Engineer: The target is Cysteine-rich CPCC, from Gammaproteobacteria: MFLDMREESRTVECPCCGYICLKSGEYGEICQICYWEYDEEVEFRGTNPSVLNHGLTLIEARNNFDQFGACEERLVQYCLPPEARKEYKHVSET
The starting nanobody, numbered sequentially from its first residue, is: EVQLQASGGGLVQPGGSLRLSCAASGIDVSQITMSWYRQAPGKQREVVATINENGRKAYQDSVEGRFTISRDMAKNTVYLQMNSLKPEDTAVYFCNARIFGEPPKRYWGQGTQVTVSS

Modelled complex:
Amino acid sequence: MFLDMREESRTVECPCCGYICLKSGEYGEICQICYWEYDEEVEFRGTNPSVLNHGLTLIEARNNFDQFGACEERLVQYCLPPEARKEYKHVSET
Amino acid sequence: EVQLQASGGGLVQPGGSLRLSCAASGIDVSQITMSWYRQAPGKQREVVATINENGRKAYQDSVEGRFTISRDMAKNTVYLQMNSLKPEDTAVYFCNARIFGEPPKRYWGQGTQVTVSS
């Protein structure tokens, strides 16, 4: 109810896939592109297991995204396909 | 229609044990990621333990070795066995279900209070 008005734009980068696709970047927000669950505690190191992502590290998730299009291979079927990702900006774009 | 019913909290002395239960309906706990979260007064809600559909488990460092997440597929229930409880484990505990799909969805159970006090 009170949060509805703040949920309209996607302005936060997903640290796994690099797309600016998160609404708020709140703890546990699920990226619809790669299915990484936003975990502020692991972003800066990237090598520590994320409990929120059942032990997956950010480095592993990034490698998986580059290879399969999802933070884990088993989740590819739920992630946005490459064509749908074009509606979002990627941090590599200038 | 998805409902998560958490129970098993209570008052316990340091060093004691409790087993939390999260009975689920409207979803199959064997097909999704189930988690336990806790929130102490004035603090952010934090994940304590997670079990995914393949049975892979992860624990917060402060509880690893003391807490065990498990599930009973016949009862569609997820458990958190909490041993060697400490005052800093005092919090409201919540179970959570993450359902894969477009869009991904989360469902929360009601909290159950755990108090560790002498």
């Amino acid at each position: 109810m009170f949060l509805d008005m703040r949920e309209e734009s996607r302005t936060v980068e997903c640290p796994c896939c690099g797309y600016i696709c998160l609404k708020s970047g709140e703890y546990g927000e699920i990226c619809q592109i790669c299915y990484w669950e936003y975990d502020e505690e692991v972003e800066f190191r990237g090598t520590n297991p994320s409990v929120l992502n059942h032990g997956l590290t950010l480095i592993e998730a990034r490698n998986n995204f580059d290879q399969f299009g999802a933070c884990e291979e088993r989740l590819v079927q739920y992630c946005l396909p490459p064509e749908a990702r074009k509606e979002y900006k990627h941090v590599s774009e200038t | 229609e998805v409902q998560l019913q958490a129970s098993g909290g209570g008052l316990v002395q340091p060093g004691g044990s409790l087993r939390l239960s999260c009975a689920a309906s409207g979803i199959d706990v064997s097909q999704i990621t189930m988690s336990w979260y806790r929130q102490a007064p004035g603090k952010q809600r934090e994940v304590v333990a997670t079990i995914n559909e393949n049975g892979r488990k992860a624990y917060q460092d402060s509880v690893e070795g003391r807490f065990t997440i498990s599930r009973d597929m016949a009862k569609n229930t997820v458990y958190l066995q909490m041993n060697s409880l400490k005052p800093e484990d005092t919090a409201v505990y919540f179970c959570n279900a993450r359902i894969f799909g477009e869009p991904p969805k989360r469902y929360w159970g009601q909290g159950t209070q755990v108090t560790v006090s002498s």
Structures and effects on binding alike are computed, not measured: each verdict rests on how a structure prediction model scored the interface. The first mutant carries E53->Q + G101->D, one edit in CDR2 and one in CDR3. How does it compare with the starting design?

Analyst: The mutant is predicted to impair binding, so the starting design remains the incumbent. The contacts can't say why, because neither design is placed on the target with any confidence. What can be stated is the chemistry: E53->Q removes a negative charge and G101->D adds one. With both changed at once, neither edit can be blamed.

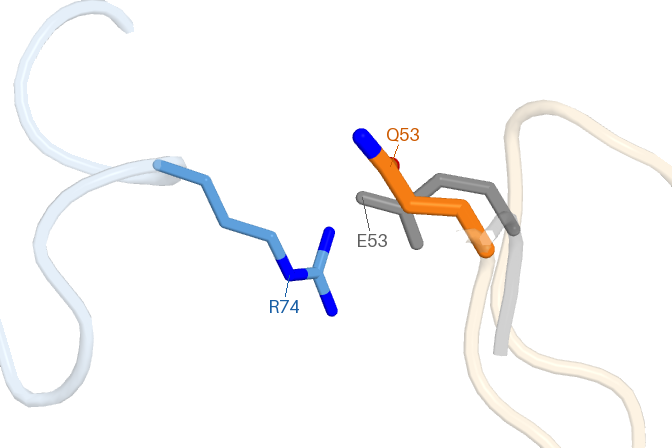
Close-up of E53->Q, with the old side chain in gray, the new one in orange and the target's R74 in blue. Dashes in these pictures mark polar contacts in a single prediction; the discussion ignores those that don't recur across predictions.

Engineer: Next is I32->V + G101->S. The first trims a hydrophobic side chain in CDR1, and the second gives the CDR3 glycine a small polar one. What happens?

Analyst: This mutant outperforms the starting design in silico and becomes the incumbent, carrying both edits forward. The model now has a usable placement. In it, V32 has no lasting contact with the target, while S101 hydrogen-bonds to the target's Y35 through its backbone. That bond doesn't come from the new serine side chain, so the serine's own role stays open. The contacts draw attention to 101, but the two edits were never separated.

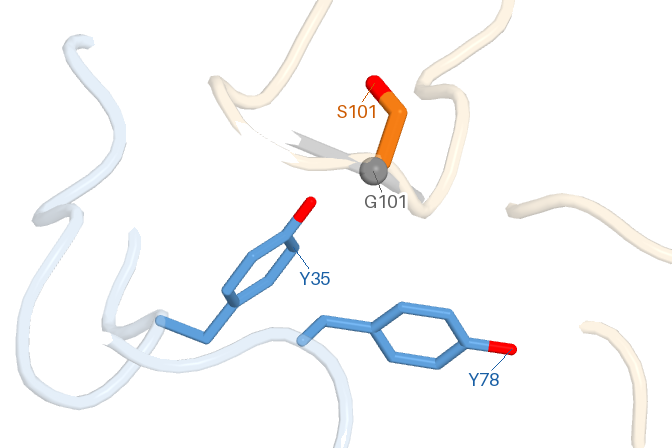
Close-up of G101->S, with the target's Y35 and Y78.

Engineer: P104->V swaps one hydrophobic CDR3 residue for another. Does the incumbent tolerate it?

Analyst: P104->V is predicted to destabilize the complex, and the incumbent stays. P104 rests against the target's I30, Q32 and Y35. With valine there, the model no longer places the binder reliably, so there are no new contacts to compare. Valine is also hydrophobic, so lost greasiness is an unlikely explanation; proline's particular shape may matter more.

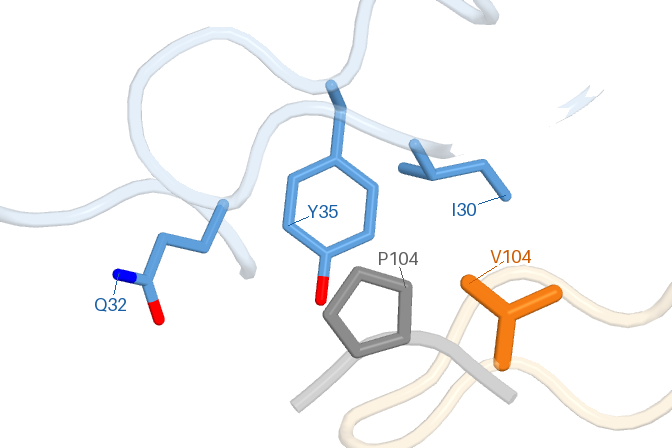
Close-up of P104->V, with the target's I30, Q32 and Y35.

Engineer: Now F100->P, again in CDR3. It replaces a large aromatic ring with a compact proline.

Analyst: Predicted binding is about unchanged, and the incumbent keeps F100. The phenylalanine sits against the target's Y35, L75 and Y78, whereas the proline reaches only Y78, as its smaller size would suggest. Elsewhere, the binder's R98 moves against the target's E37, an oppositely charged partner, but also comes near R74, which shares its positive charge. These shifts don't clearly explain why losing the ring costs so little here.

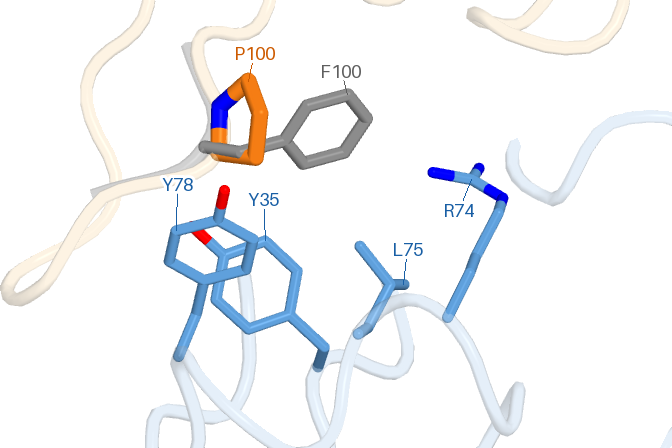
Close-up of F100->P, with the target's Y35, R74, L75 and Y78.

Engineer: N54->K puts a positive charge in CDR2. What does that do?

Analyst: The edit is close to neutral in silico, and it isn't adopted. N54 has only a glancing contact with the target's R74, and K54 lies against it more fully. Both side chains are positive, so the added contact probably brings little benefit. The binder's R106 also loses a side-chain hydrogen bond to the backbone of the target's G28.

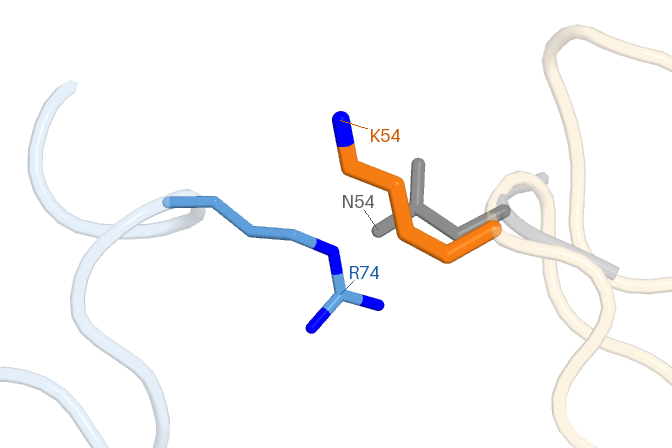
Close-up of N54->K, with the target's R74.

Engineer: E102->R reverses a charge in CDR3. Is the incumbent better with glutamate or arginine?

Analyst: With arginine: the mutant is predicted to improve binding and becomes the incumbent. E102 makes only slight contact with the target's Y78 and L80. R102 hydrogen-bonds to the backbone of Q77 and C79 and sits against L80. A likely reason is that the longer, positively charged side chain can reach polar backbone groups that glutamate leaves unused. The gain comes even though R106 loses its hydrogen bond to the target's G28 backbone.

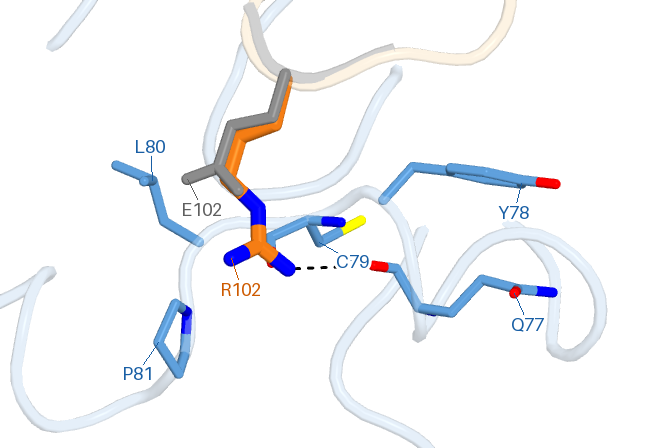
Close-up of E102->R, with the target's Q77, Y78, C79, L80 and P81.

Engineer: I99->V + F100->Y makes two neighboring CDR3 edits. One shortens an aliphatic side chain and the other adds a hydroxyl to the ring.

Analyst: Together they leave predicted binding roughly where it was, so neither is carried forward. V99 keeps the same faint contact with the target's Y35 that I99 has. Y100 gains a hydrogen bond to R74 and still lies on L75 and Y78, but gives up the phenylalanine's contact with Y35. The binder's R98 also gains a side-chain hydrogen bond to the backbone of Y35. The polar gains may offset the lost aromatic contact.

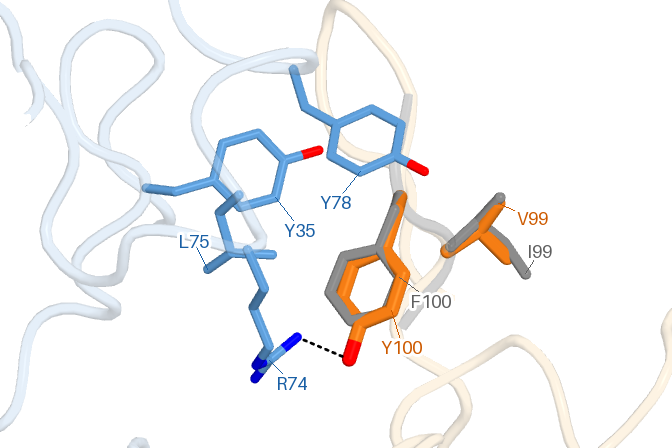
Close-up of I99->V + F100->Y, with the target's Y35, R74, L75 and Y78.

Engineer: E53->Q comes up again, this time alone. What does neutralizing that CDR2 charge do now?

Analyst: The mutant neither outperforms nor underperforms the incumbent in silico, and E53 stays. The glutamate forms a salt bridge with the target's R74; neutral glutamine can't, though it still rests against the same residue. Several neighbors gain contacts: T50 packs against the target's H54, N52 hydrogen-bonds to H54, and N54 meets R74. The binder's R102 loses its contact with L80. Those neighboring gains may compensate for the missing salt bridge.

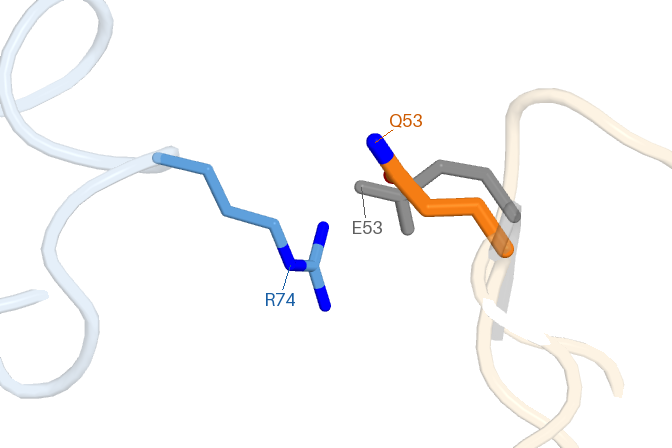
Close-up of E53->Q, with the target's R74.

Engineer: Back to position 104 with P104->F, which puts a large aromatic ring where the proline was.

Analyst: It underperforms in silico, and P104 remains in the incumbent. F104 still touches the target's I30 and Y35 but loses Q32. Nearby, T50 trades contact with V51 for contact with H54, while R102 gains a hydrogen bond to the backbone of Y78 and leaves L80. Valine and phenylalanine are both hydrophobic and both fare worse here, so the pocket seems to favor proline's compact shape over greasiness alone.

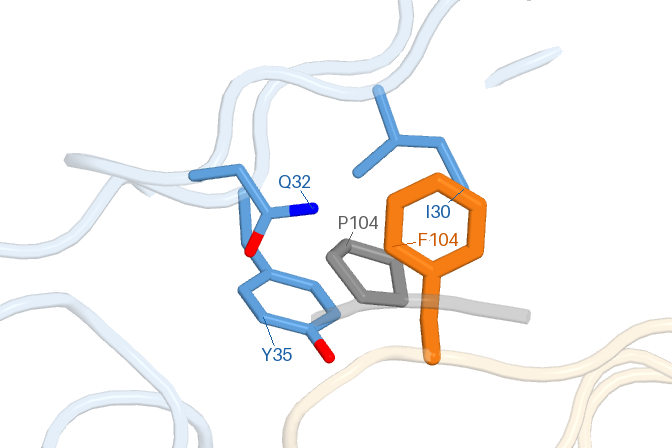
Close-up of P104->F, with the target's I30, Q32 and Y35.

Engineer: K57->P + R102->D removes a positive charge from CDR2 and reverses one in CDR3. How does the pair fare?

Analyst: The pair is predicted to impair binding, so the incumbent is unchanged. K57 only grazes the target's H54, and P57 makes no lasting contact. At 102 the change is larger: the arginine's hydrogen bonds to the backbone of Q77 and C79 disappear, as does its contact with L80, leaving D102 a faint touch on Y78. The binder's R56 also leaves H54 and F100 leaves Y35, though R98 now meets Y35. The short, negative aspartate is a plausible culprit, but the pair doesn't prove it.

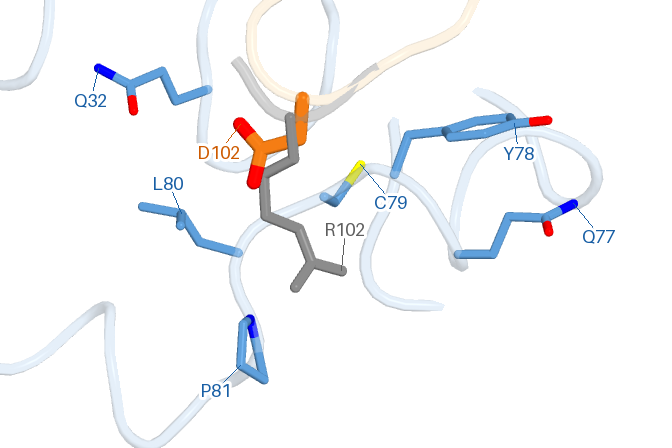
Close-up of R102->D, with the target's Q32, Q77, Y78, C79, L80 and P81.

Engineer: R98->K keeps the positive charge in CDR3 but changes the side chain that carries it. Does that matter?

Analyst: It does: the mutant is predicted to stabilize the complex and becomes the incumbent. R98 lies on the target's I30 and forms a salt bridge with E37. K98 keeps both contacts and also packs against E37. The smaller lysine may simply fit better beside that acidic residue while preserving the charge match. Elsewhere, R106 regains its hydrogen bond to the G28 backbone, and T50 loses one to the V51 backbone.

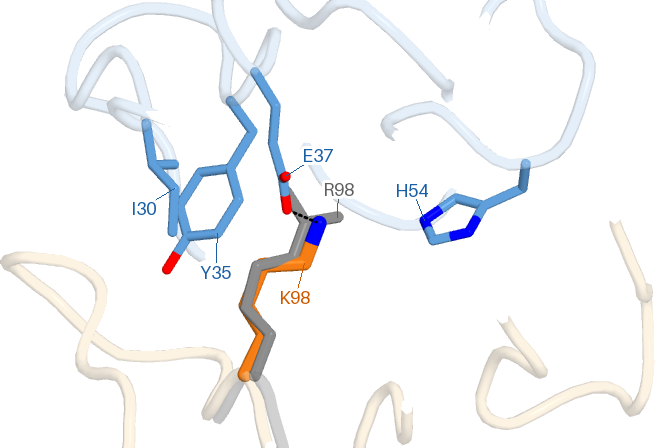
Close-up of R98->K, with the target's I30, Y35, E37 and H54.

Engineer: P103->R places a long, charged side chain between R102 and P104. What follows?

Analyst: The mutant is predicted to destabilize the complex, and the incumbent keeps P103. The proline itself does little, brushing the target's Q32 and Y35, and R103 finds no lasting contact at all. The larger losses are next door: R102 drops its hydrogen bonds to the backbone of Q77 and C79, and P104 loses Q32. A bulky charged residue here probably disturbs neighbors that do more of the work.

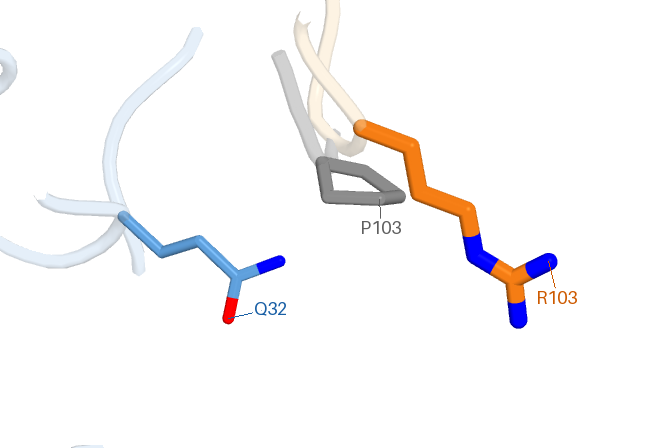
Close-up of P103->R, with the target's Q32.

Engineer: E53->D keeps the CDR2 negative charge on a shorter side chain. Any effect?

Analyst: Predicted binding holds about level, so E53 is retained. Aspartate preserves the salt bridge with the target's R74, which fits the small effect: the charge is the same. The binder's T33 does lose contact with H54, with no clear penalty.

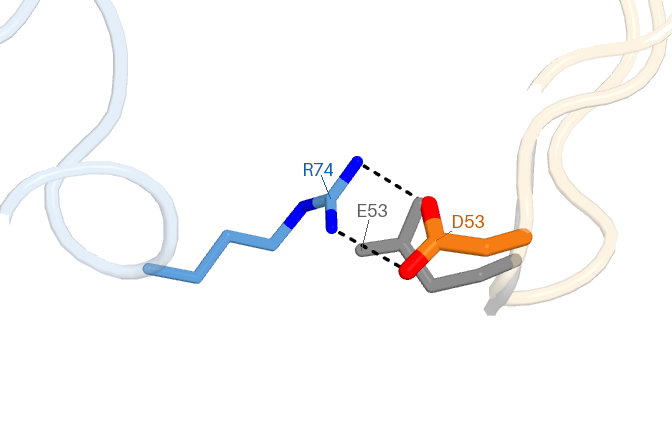
Close-up of E53->D, with the target's R74.

Engineer: T33->D introduces a negative charge in CDR1. How does the incumbent respond?

Analyst: It is overtaken: the mutant is predicted to improve binding, and D33 is carried forward. T33 simply rests against the target's H54. D33 keeps that contact, adds a hydrogen bond to H54 and forms a salt bridge with R74. A negative side chain facing a positive one is the likely advantage. Around it, T50 regains a hydrogen bond to the V51 backbone and N52 reaches R74. On the debit side, F100 loses Y35, and K98 comes close to the like-charged R74.

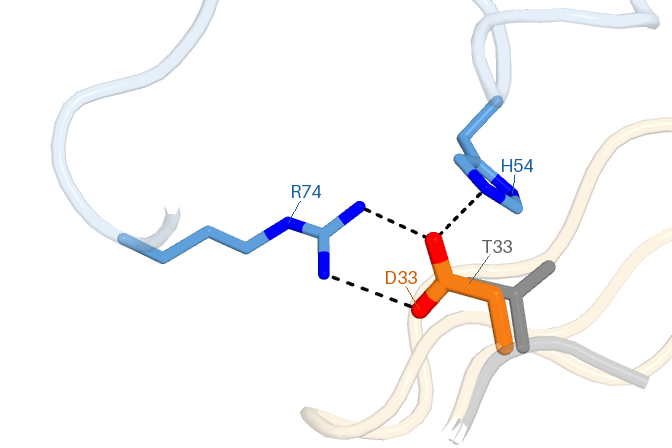
Close-up of T33->D, with the target's H54 and R74.

Engineer: A58->Y + F100->I enlarges a CDR2 residue and replaces the CDR3 ring with an aliphatic side chain. Where does that leave binding?

Analyst: The pair underperforms in silico, and neither edit is kept. A58 touches the target's V51 and H54, but the bigger Y58 touches only H54. I100 keeps the phenylalanine's contacts with L75 and Y78. Nearby, T50 loses its contact and hydrogen bond with V51, and D33 no longer packs against H54, although N52 gains a hydrogen bond to H54. Tyrosine's bulk may disrupt the area around V51, but F100->I can't be cleared without being tested alone.

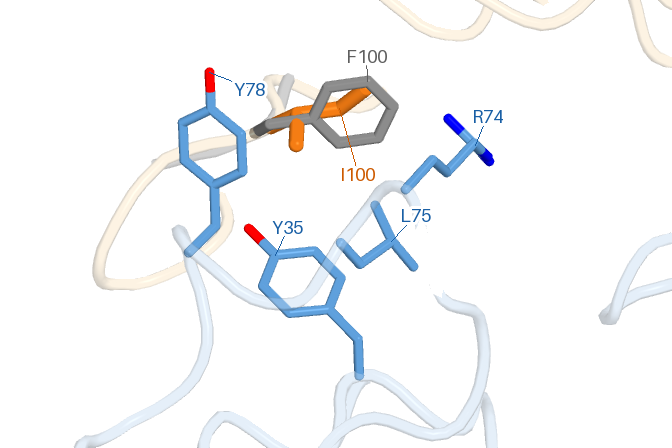
Close-up of F100->I, with the target's Y35, R74, L75 and Y78.

Engineer: N52->T + R106->E changes a polar CDR2 residue and reverses a charge near the end of CDR3. What is the verdict?

Analyst: The mutant outperforms the incumbent in silico and replaces it, with both edits carried forward. T52 keeps N52's contacts with the target's H54 and R74. E106, by contrast, has no lasting contact, whereas R106 bonded to the G28 backbone, lay on I30 and formed a salt bridge with E37. T50 and A58 also lose contacts with V51. In return, the binder's R56 forms a salt bridge with E72, though it sits near the like-charged R74, while K98 is no longer close to R74. Those charge changes may help, but the contacts don't fully explain the gain or divide it between the edits.

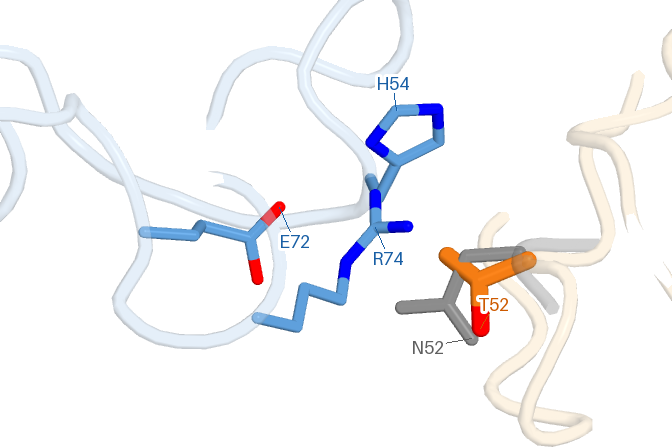
Close-up of N52->T, with the target's H54, E72 and R74.

Engineer: I99->V now appears without a partner. Does trimming that CDR3 side chain register?

Analyst: Hardly: predicted binding is essentially unchanged, and I99 stays. Both side chains make the same marginal contact with the target's Y35. Both are also aliphatic and differ little in size, which fits the flat result.

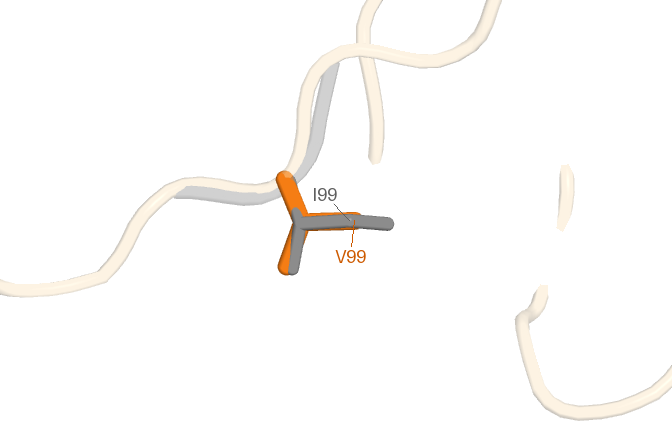
Close-up of I99->V; no target residue is close enough to be drawn.

Engineer: And F100->Y alone, adding just the hydroxyl to the CDR3 ring?

Analyst: Against this incumbent, the mutant is predicted to impair binding, so F100 is retained. Y100 gains a hydrogen bond to the target's R74 and keeps L75 and Y78, but loses Y35. The new polar contact may not repay the lost aromatic one. The same exchange was neutral earlier, when paired with I99->V in a different background, so its cost seems to depend on the surrounding residues.

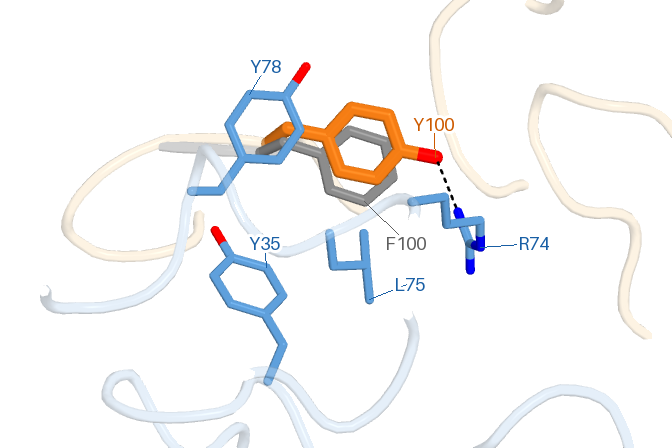
Close-up of F100->Y, with the target's Y35, R74, L75 and Y78.

Engineer: Which design finishes as the overall best, and how far is it from the start?

Analyst: The mutant that brought in N52->T + R106->E finishes best. It carries I32->V, G101->S, E102->R, R98->K, T33->D, N52->T and R106->E, and it is predicted to bind far better than the starting design, with an interface the model now places confidently. Its sequence is: EVQLQASGGGLVQPGGSLRLSCAASGIDVSQVDMSWYRQAPGKQREVVATITENGRKAYQDSVEGRFTISRDMAKNTVYLQMNSLKPEDTAVYFCNAKIFSRPPKEYWGQGTQVTVSS

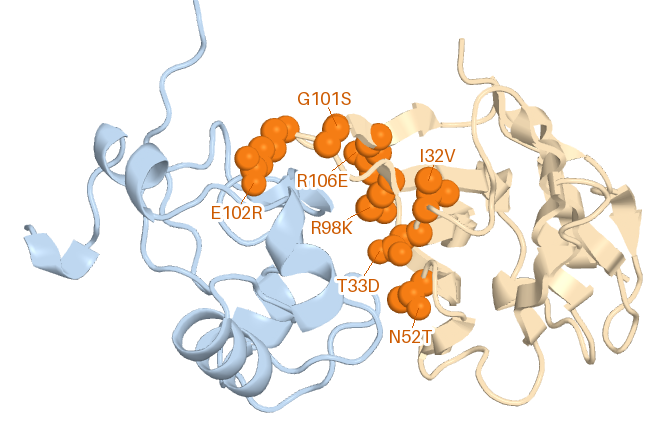
The whole final complex, with the target in pale blue, the binder in pale orange and the side chains that differ from the start as orange spheres.

Engineer: So what does this target want from a binder?

Analyst: The predictions favor matching charges around a hydrophobic center. The target's R74 favors acidic neighbors: D33 gives a clear predicted gain, and E53 adds a second salt bridge. Position 53 is forgiving, though, since aspartate and even neutral glutamine score about the same when tested alone. The target's E37 calls for a positive residue at 98, where lysine is favored over arginine.

At 102, arginine is favored for its hydrogen bonds to the target's backbone around Q77 to C79. Glutamate does less well, and aspartate looks unpromising, though it was tried only alongside K57->P. Proline is the best choice tested at 104, against I30, Q32 and Y35; both valine and phenylalanine are predicted to be worse. Keep P103 too, because arginine there appears to upset its neighbors.

Position 100 suits a hydrophobic side chain over L75 and Y78, and phenylalanine is the safest choice tested. Proline was tolerated in an early background, while tyrosine went from neutral in a pair to harmful alone in a later one. Position 99 accepts isoleucine or valine, and lysine at 54 offers no clear gain.

Some lessons stay tentative. Serine at 101, threonine at 52 and glutamate at 106 each arrived with another edit, so their separate value is unknown. The same caution applies to the poor results for tyrosine at 58 and aspartate at 101. Overall, the predictions favor placing acids near R74 and a base near E37, keeping the prolines, and avoiding bulk or charge that disturbs the CDR3 contacts.